Scientist: The target is a DUF4398 domain-containing protein from Leptospirillum ferriphilum, and the binder is a nanobody.

The target sequence, possibly just one domain, is: MGEVCRRGGVLLSMILLIFSGCAQTESLAGNHQAARLDFQRQGKELEKKAFRDSARSEHIKAALLYSDAATLLLKAAQESSLLGNTVRVERETRLAAHDFVKASDESLKAGDFGSSQ

The starting nanobody is: QVQLQESGGGLVQAGGSLRLSCAASGNTSSIDIVGWYRQAPGKEREFVAGIRKSKTGYADSVKGRFTISRDNAKNTVYLQMNSLKPEDTAVYYCAAFSMSLAALYWGQGTQVTVSS

This is the structural model for those sequences.
Amino acid sequence: MGEVCRRGGVLLSMILLIFSGCAQTESLAGNHQAARLDFQRQGKELEKKAFRDSARSEHIKAALLYSDAATLLLKAAQESSLLGNTVRVERETRLAAHDFVKASDESLKAGDFGSSQ
Amino acid sequence: QVQLQESGGGLVQAGGSLRLSCAASGNTSSIDIVGWYRQAPGKEREFVAGIRKSKTGYADSVKGRFTISRDNAKNTVYLQMNSLKPEDTAVYYCAAFSMSLAALYWGQGTQVTVSS
Repeated sequence: MGEVCRRGGVLLSMILLIFSGCAQTESLAGNHQAARLDFQRQGKELEKKAFRDSARSEHIKAALLYSDAATLLLKAAQESSLLGNTVRVERETRLAAHDFVKASDESLKAGDFGSSQ
Repeated sequence: QVQLQESGGGLVQAGGSLRLSCAASGNTSSIDIVGWYRQAPGKEREFVAGIRKSKTGYADSVKGRFTISRDNAKNTVYLQMNSLKPEDTAVYYCAAFSMSLAALYWGQGTQVTVSS
């Protein structure tokens, strides 16, 4: 994580210029990592709420919560992209897609039968 | 692709009523669920109510006091808020979910303030 500064093959003069931007990059990387983790935390909390609401047949609420969770996971993937972590981008995007599928499943359940109160 | 515009917020005395509107534009035929969320200062955003076709769902804290409804001709969803309490004070956001676009869209929010 703190190794976003240039690795390998860097000339001394490039190191001096990169060091100045590297200090900013590490500060910015810390902000992006904190934002990523917060988006993931919020997304996971919404998934838990959506699961409980689905179990209570509150399918409209569950659909909206799953879609919100998916959106937060896409925001986490965007932070991972800014950090240059392509593996995490792919993982977070896949998790978001899974939550959009869950949102779609809940939406169909809400539309086909009466919702619980 | 979908734009949402909330309106109808304002200041109201406890026990009063207010009606919020969420007007949708753009690719509105793709919208499956419209919902209302709210966020009080220093708190996380929370679900309030949602509607799909004629089916509705509500948060426990607002059941019996709030009613969500839809006017398809105007592409507008309403939230009728009755028996308002100071704890209902928040910014209210409209949200719309599209299965086909795999997206959740948000409005900019409208402030509701309930004075005691």

Where is the site?

Colleague: It is a mostly helical surface, with target I60, L64 and D68 on one stretch and F100, S104 and S107 on another. Numbering is sequential along each chain, with no antibody scheme. All structures and binding effects here are inferred by computation, not measured.

Scientist: The first round makes G57D in the binder's CDR2. What happens?

Colleague: It is predicted to improve binding and becomes the running best. Glycine only grazes target I60, whereas aspartate rests against it. That added packing apparently outweighs placing a negative charge near target E58.

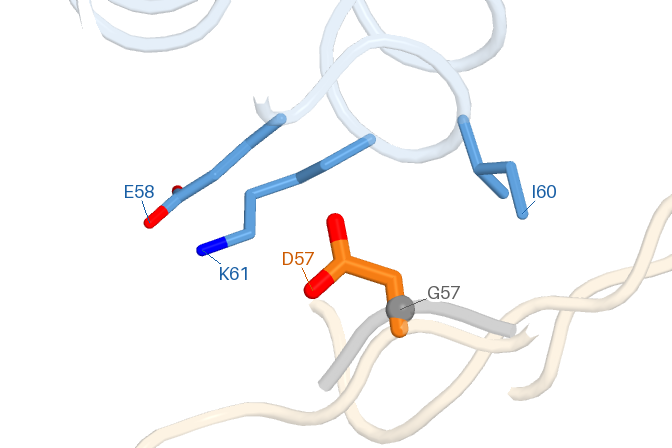
G57D is shown with the old residue in gray, the new one in orange, and target E58, I60 and K61 in blue. Dashes in these pictures mark polar contacts in a single prediction; only those that persist from model to model count as bonds in the text.

Scientist: What about G50Y/R52P, both in CDR2?

Colleague: The pair is expected to hurt badly and is dropped. Binder G50 lies just within reach of target I60, while R52 contacts target I60, S107 and A110 and hydrogen-bonds to the S107 backbone. The variant has no reliable pose. Tyrosine may crowd the interface, or proline may distort the loop.

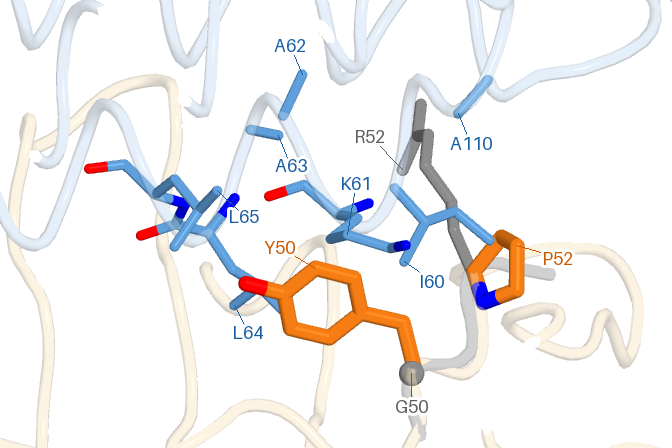
G50Y/R52P is overlaid on the earlier pose, near target I60, L64 and A110.

Scientist: And G35R in CDR1?

Colleague: It is predicted to impair binding severely, so glycine stays. That glycine brushes target L64, and with arginine the binder cannot be placed confidently. A long, charged side chain probably fits poorly so close to the leucine.

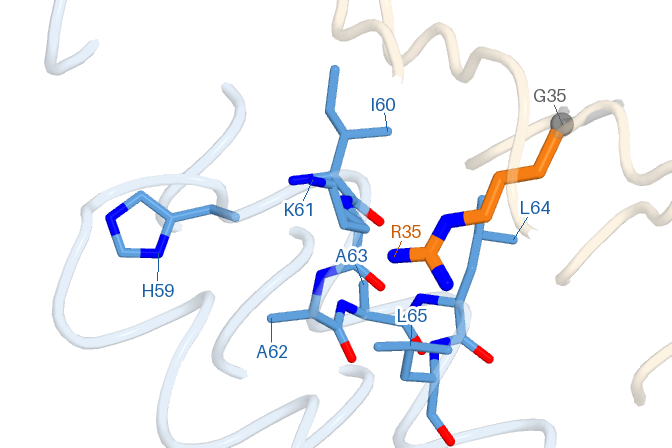
G35R is overlaid on the earlier pose, beside target H59 through L65.

Scientist: How does D57G/A102L fare?

Colleague: This is expected to hurt greatly, and neither edit is kept. In the running best, D57 meets target I60 and A102, in CDR3, meets target F100. No convincing complex emerges for the variant. Restoring glycine presumably surrenders the earlier gain, but the leucine's share is unknown.

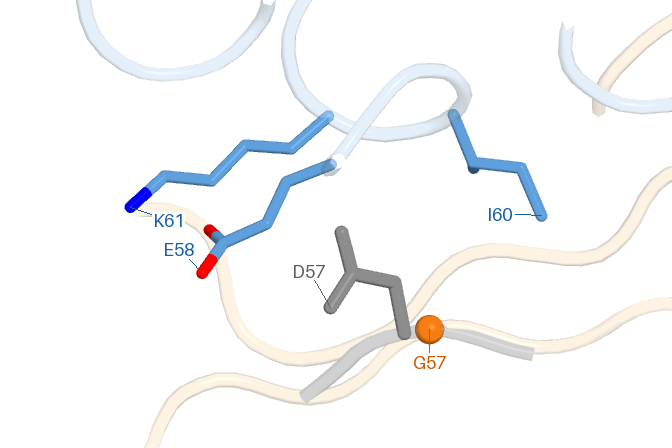
D57G is shown with target E58, I60 and K61.

Scientist: Suppose the edits are D57T/L104F.

Colleague: They are predicted to impair binding sharply and are discarded. Binder D57 lies against target I60, and L104 in CDR3 against target S67 and D68. After the edits, the pose is uncertain. Either the branched threonine or the larger aromatic ring could be a poor fit.

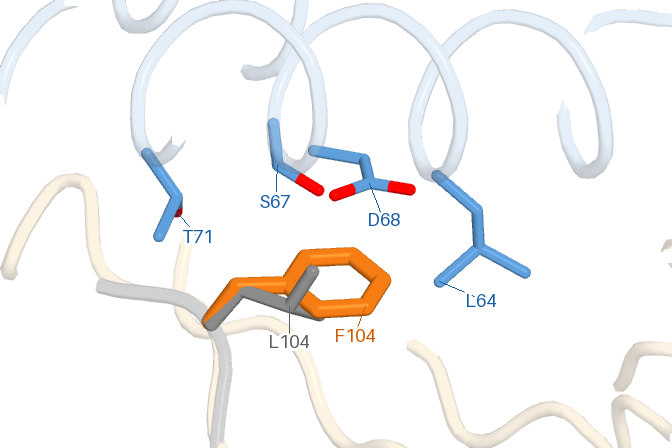
L104F is overlaid on the earlier pose, with target L64, S67, D68 and T71.

Scientist: What does I33P do in CDR1?

Colleague: It is expected to hurt substantially, so isoleucine remains. Binder I33 spans target I60, L64 and S107, while the proline variant has no dependable placement. Proline offers less reach and constrains the backbone, and either could disturb this largely hydrophobic contact.

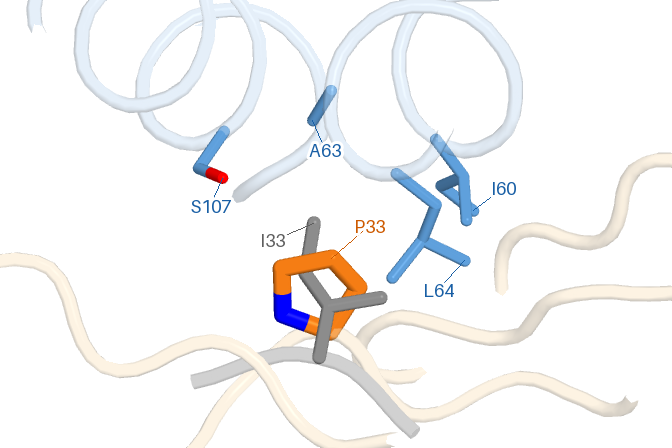
I33P appears beside target I60, A63, L64 and S107.

Scientist: And a round with G35A?

Colleague: Predicted binding is essentially unchanged, and the running best keeps glycine. Alanine makes fuller contact with target L64, while binder R52 gains a hydrogen bond to target S107 and binder F97 also reaches that serine. These additions bring no clear benefit, though a methyl group seems to fit where arginine does not.

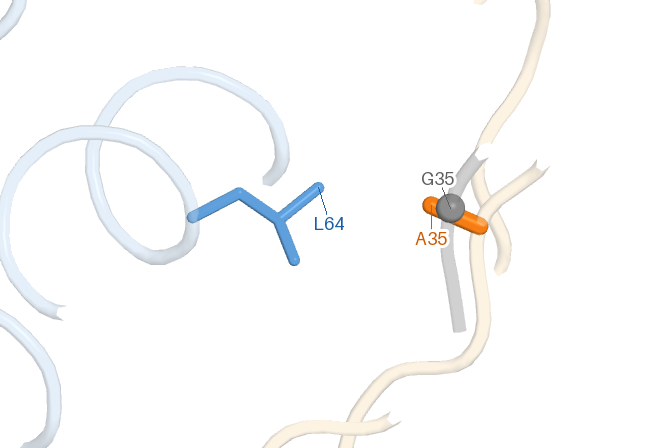
G35A is shown next to target L64.

Scientist: What comes of R52L/A102R?

Colleague: Together they are expected to help, and both enter the running best. Leucine keeps the old arginine's packing with target I60 and S107, but loses A110 and the hydrogen bond to the S107 backbone. Binder R102 contacts target F100, as alanine does, and binder K55 gains a hydrogen bond to the backbone of target A110. Leucine may suit its hydrophobic neighbor, and arginine can lie favorably against an aromatic ring, but neither edit can be credited alone.

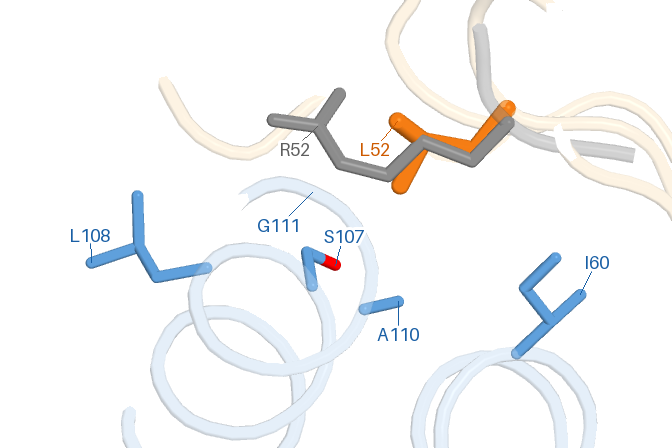
R52L is shown among target I60, S107, L108, A110 and G111.

Scientist: How about K55R in CDR2?

Colleague: That edit is predicted to impair binding, so lysine is retained. Lysine hydrogen-bonds to the backbones of target A110 and G111 and touches G114. Arginine keeps only the A110 bond and leans on target F113 instead. Its broader tip may match this backbone less well, despite having the same charge.

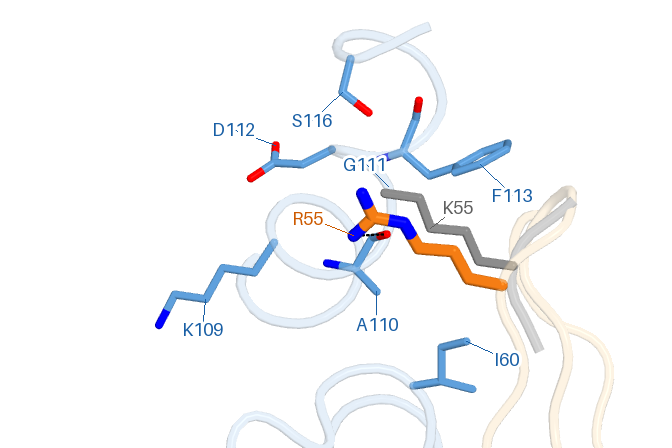
K55R appears with nearby target residues, including A110, G111 and F113.

Scientist: What follows from L104Y?

Colleague: It is expected to hurt a great deal and is set aside. Tyrosine keeps leucine's contacts with target S67 and D68 and adds T71, while binder K55 loses its bond to the target G111 backbone. These contacts do not readily explain so large a setback, although the ring may be too bulky here.

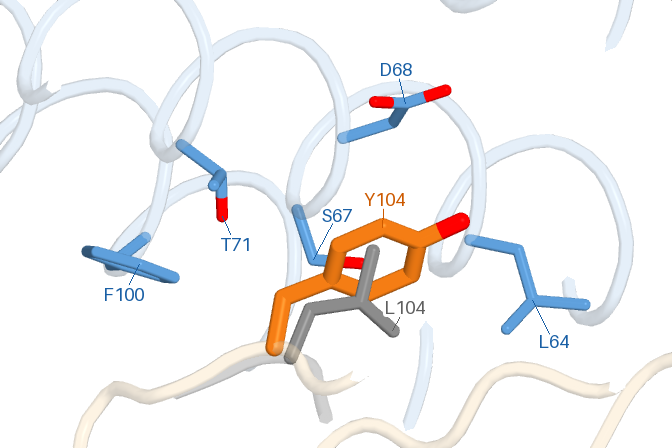
L104Y is shown with target L64, S67, D68, T71 and F100.

Scientist: And D57V?

Colleague: Valine is predicted to impair binding heavily, so it is not adopted. Aspartate sits against target I60, but valine leaves the complex without a trustworthy pose. A hydrophobic neighbor does not guarantee that a hydrophobic edit fits: branching near the backbone or loss of polarity may be the problem.

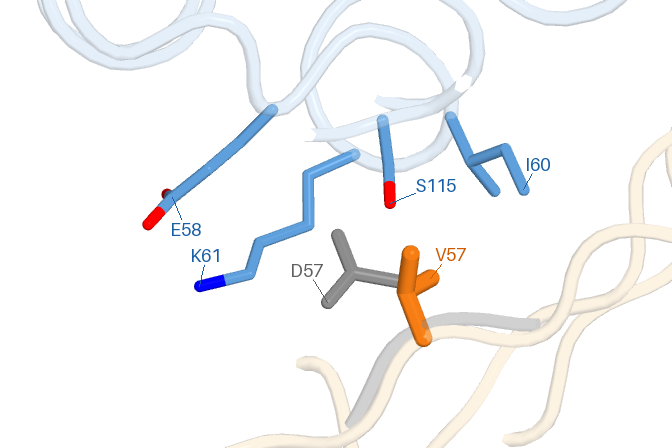
D57V is overlaid on the earlier pose, with target E58, I60, K61 and S115.

Scientist: What is the outcome of G50M/T56I in CDR2?

Colleague: The combination is expected to hurt severely, and the running best stands. Both original residues only skim target I60, and the variant finds no clear binding position. There may be little room for added bulk, though the two effects cannot be separated.

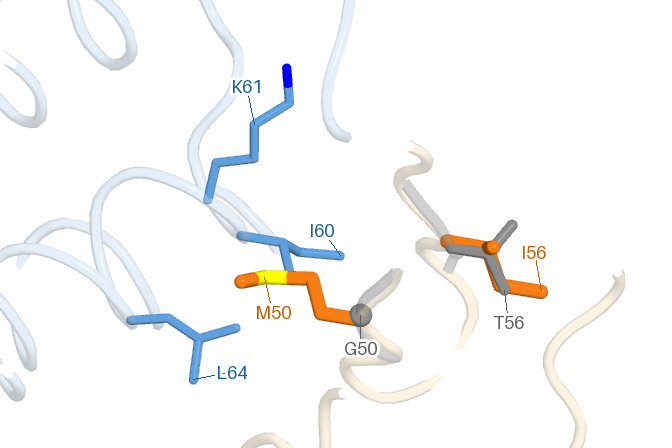
G50M/T56I is overlaid on the earlier pose, beside target I60, K61 and L64.

Scientist: What about D57E?

Colleague: Glutamate is predicted to improve binding and is carried forward. Where aspartate contacts target I60, glutamate packs against E58 and I60 and hydrogen-bonds to the backbone of target H59, I60 and K61. The extra methylene probably lets the carboxylate reach exposed amides at the start of the helix, a favorable place for negative charge. Binder K55 loses its bond to the target G111 backbone, apparently an affordable cost.

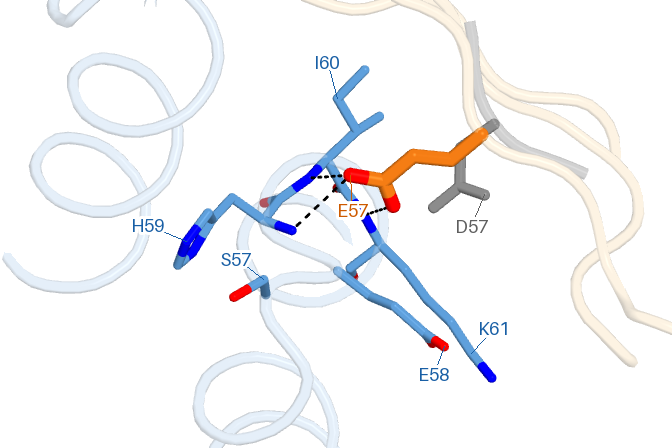
D57E is shown alongside target S57, E58, H59, I60 and K61.

Scientist: How does I33V compare?

Colleague: It is expected to make little difference, and isoleucine stays. The shorter valine loses target I60 but keeps L64, suggesting that this position's contact with I60 is dispensable.

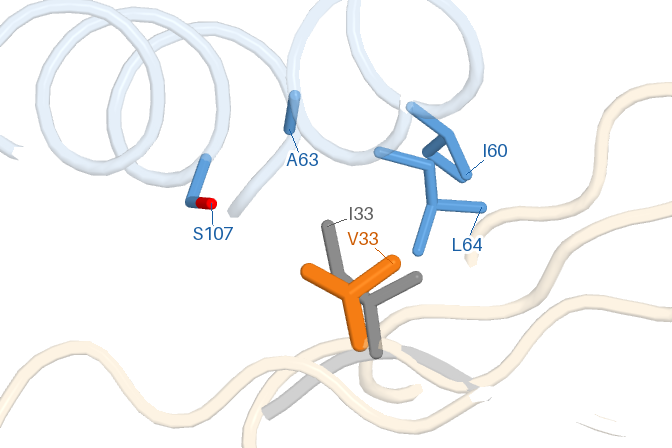
I33V appears with target I60, A63, L64 and S107.

Scientist: And G35A/G50N?

Colleague: This pair is predicted to impair binding greatly and is not kept. The pose changes: the glycines' light contacts with target L64 and I60 disappear, binder A35 has no steady partner, and N50 hydrogen-bonds to target R94. Since G35A alone is neutral in an earlier design, asparagine is the likelier cause.

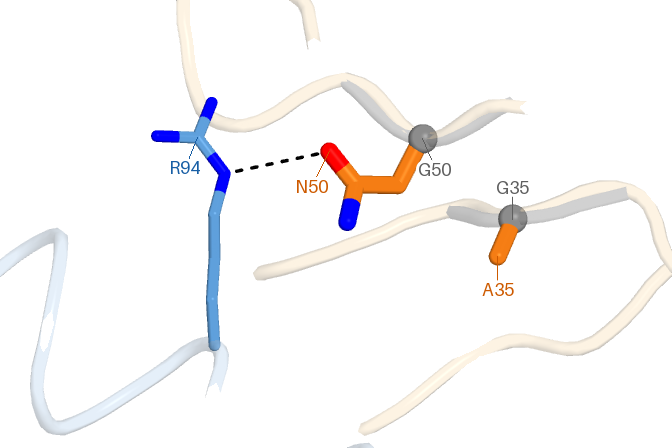
G35A/G50N is shown near target R94, with the old binder overlaid on the variant's pose.

Scientist: What does T28V do in CDR1?

Colleague: Predicted binding stays about level, and threonine remains. Neither residue makes a lasting contact with the target, which probably explains the indifference.

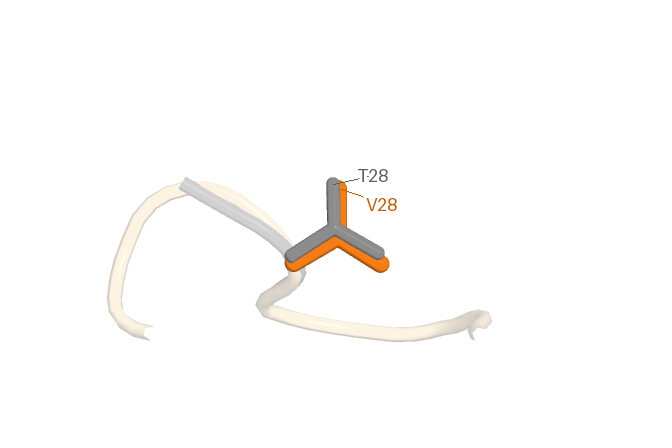
T28V is shown with no target residue close enough to draw.

Scientist: Which design is best overall?

Colleague: The one carrying R52L/G57E/A102R relative to the start. These edits together are predicted to improve binding greatly, and the interface is modelled with confidence.

Its sequence is: QVQLQESGGGLVQAGGSLRLSCAASGNTSSIDIVGWYRQAPGKEREFVAGILKSKTEYADSVKGRFTISRDNAKNTVYLQMNSLKPEDTAVYYCAAFSMSLRALYWGQGTQVTVSS

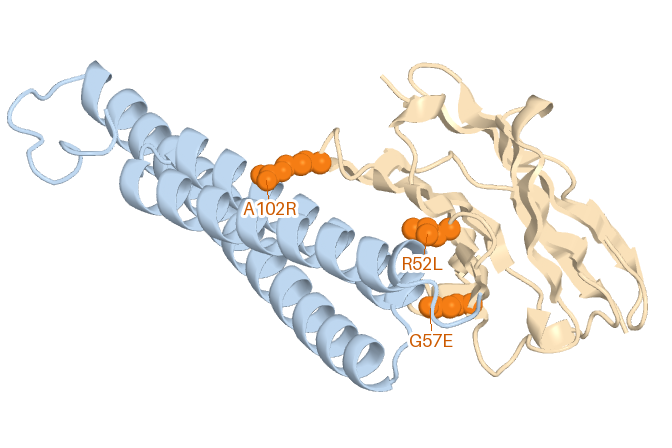
The whole final complex shows the target in pale blue and the binder in pale orange, with the R52L/G57E/A102R side chains as orange spheres.

Scientist: So what does this target want from a binder?

Colleague: The predictions favor hydrophobic packing with a well-placed polar anchor. Binder I33, Y37, F47 and L52 cover the patch around target I60 and L64, with valine tolerated at 33. In CDR3, aromatic F97 and flexible M99 cover the target helix from F100 to L108, R102 meets target F100, and L104 meets target S67 and D68. Binder L52 and R102 are supported only as a pair. The anchor is glutamate at binder 57, long enough to reach the backbone of target H59 through K61.

They also favor keeping glycine at binder 50, glycine or alanine at 35, and lysine over arginine at 55. They disfavor proline at 33, arginine at 35, valine at 57 and tyrosine at 104. Larger residues at 50 and phenylalanine at 104 look risky too, although those appear only alongside other edits.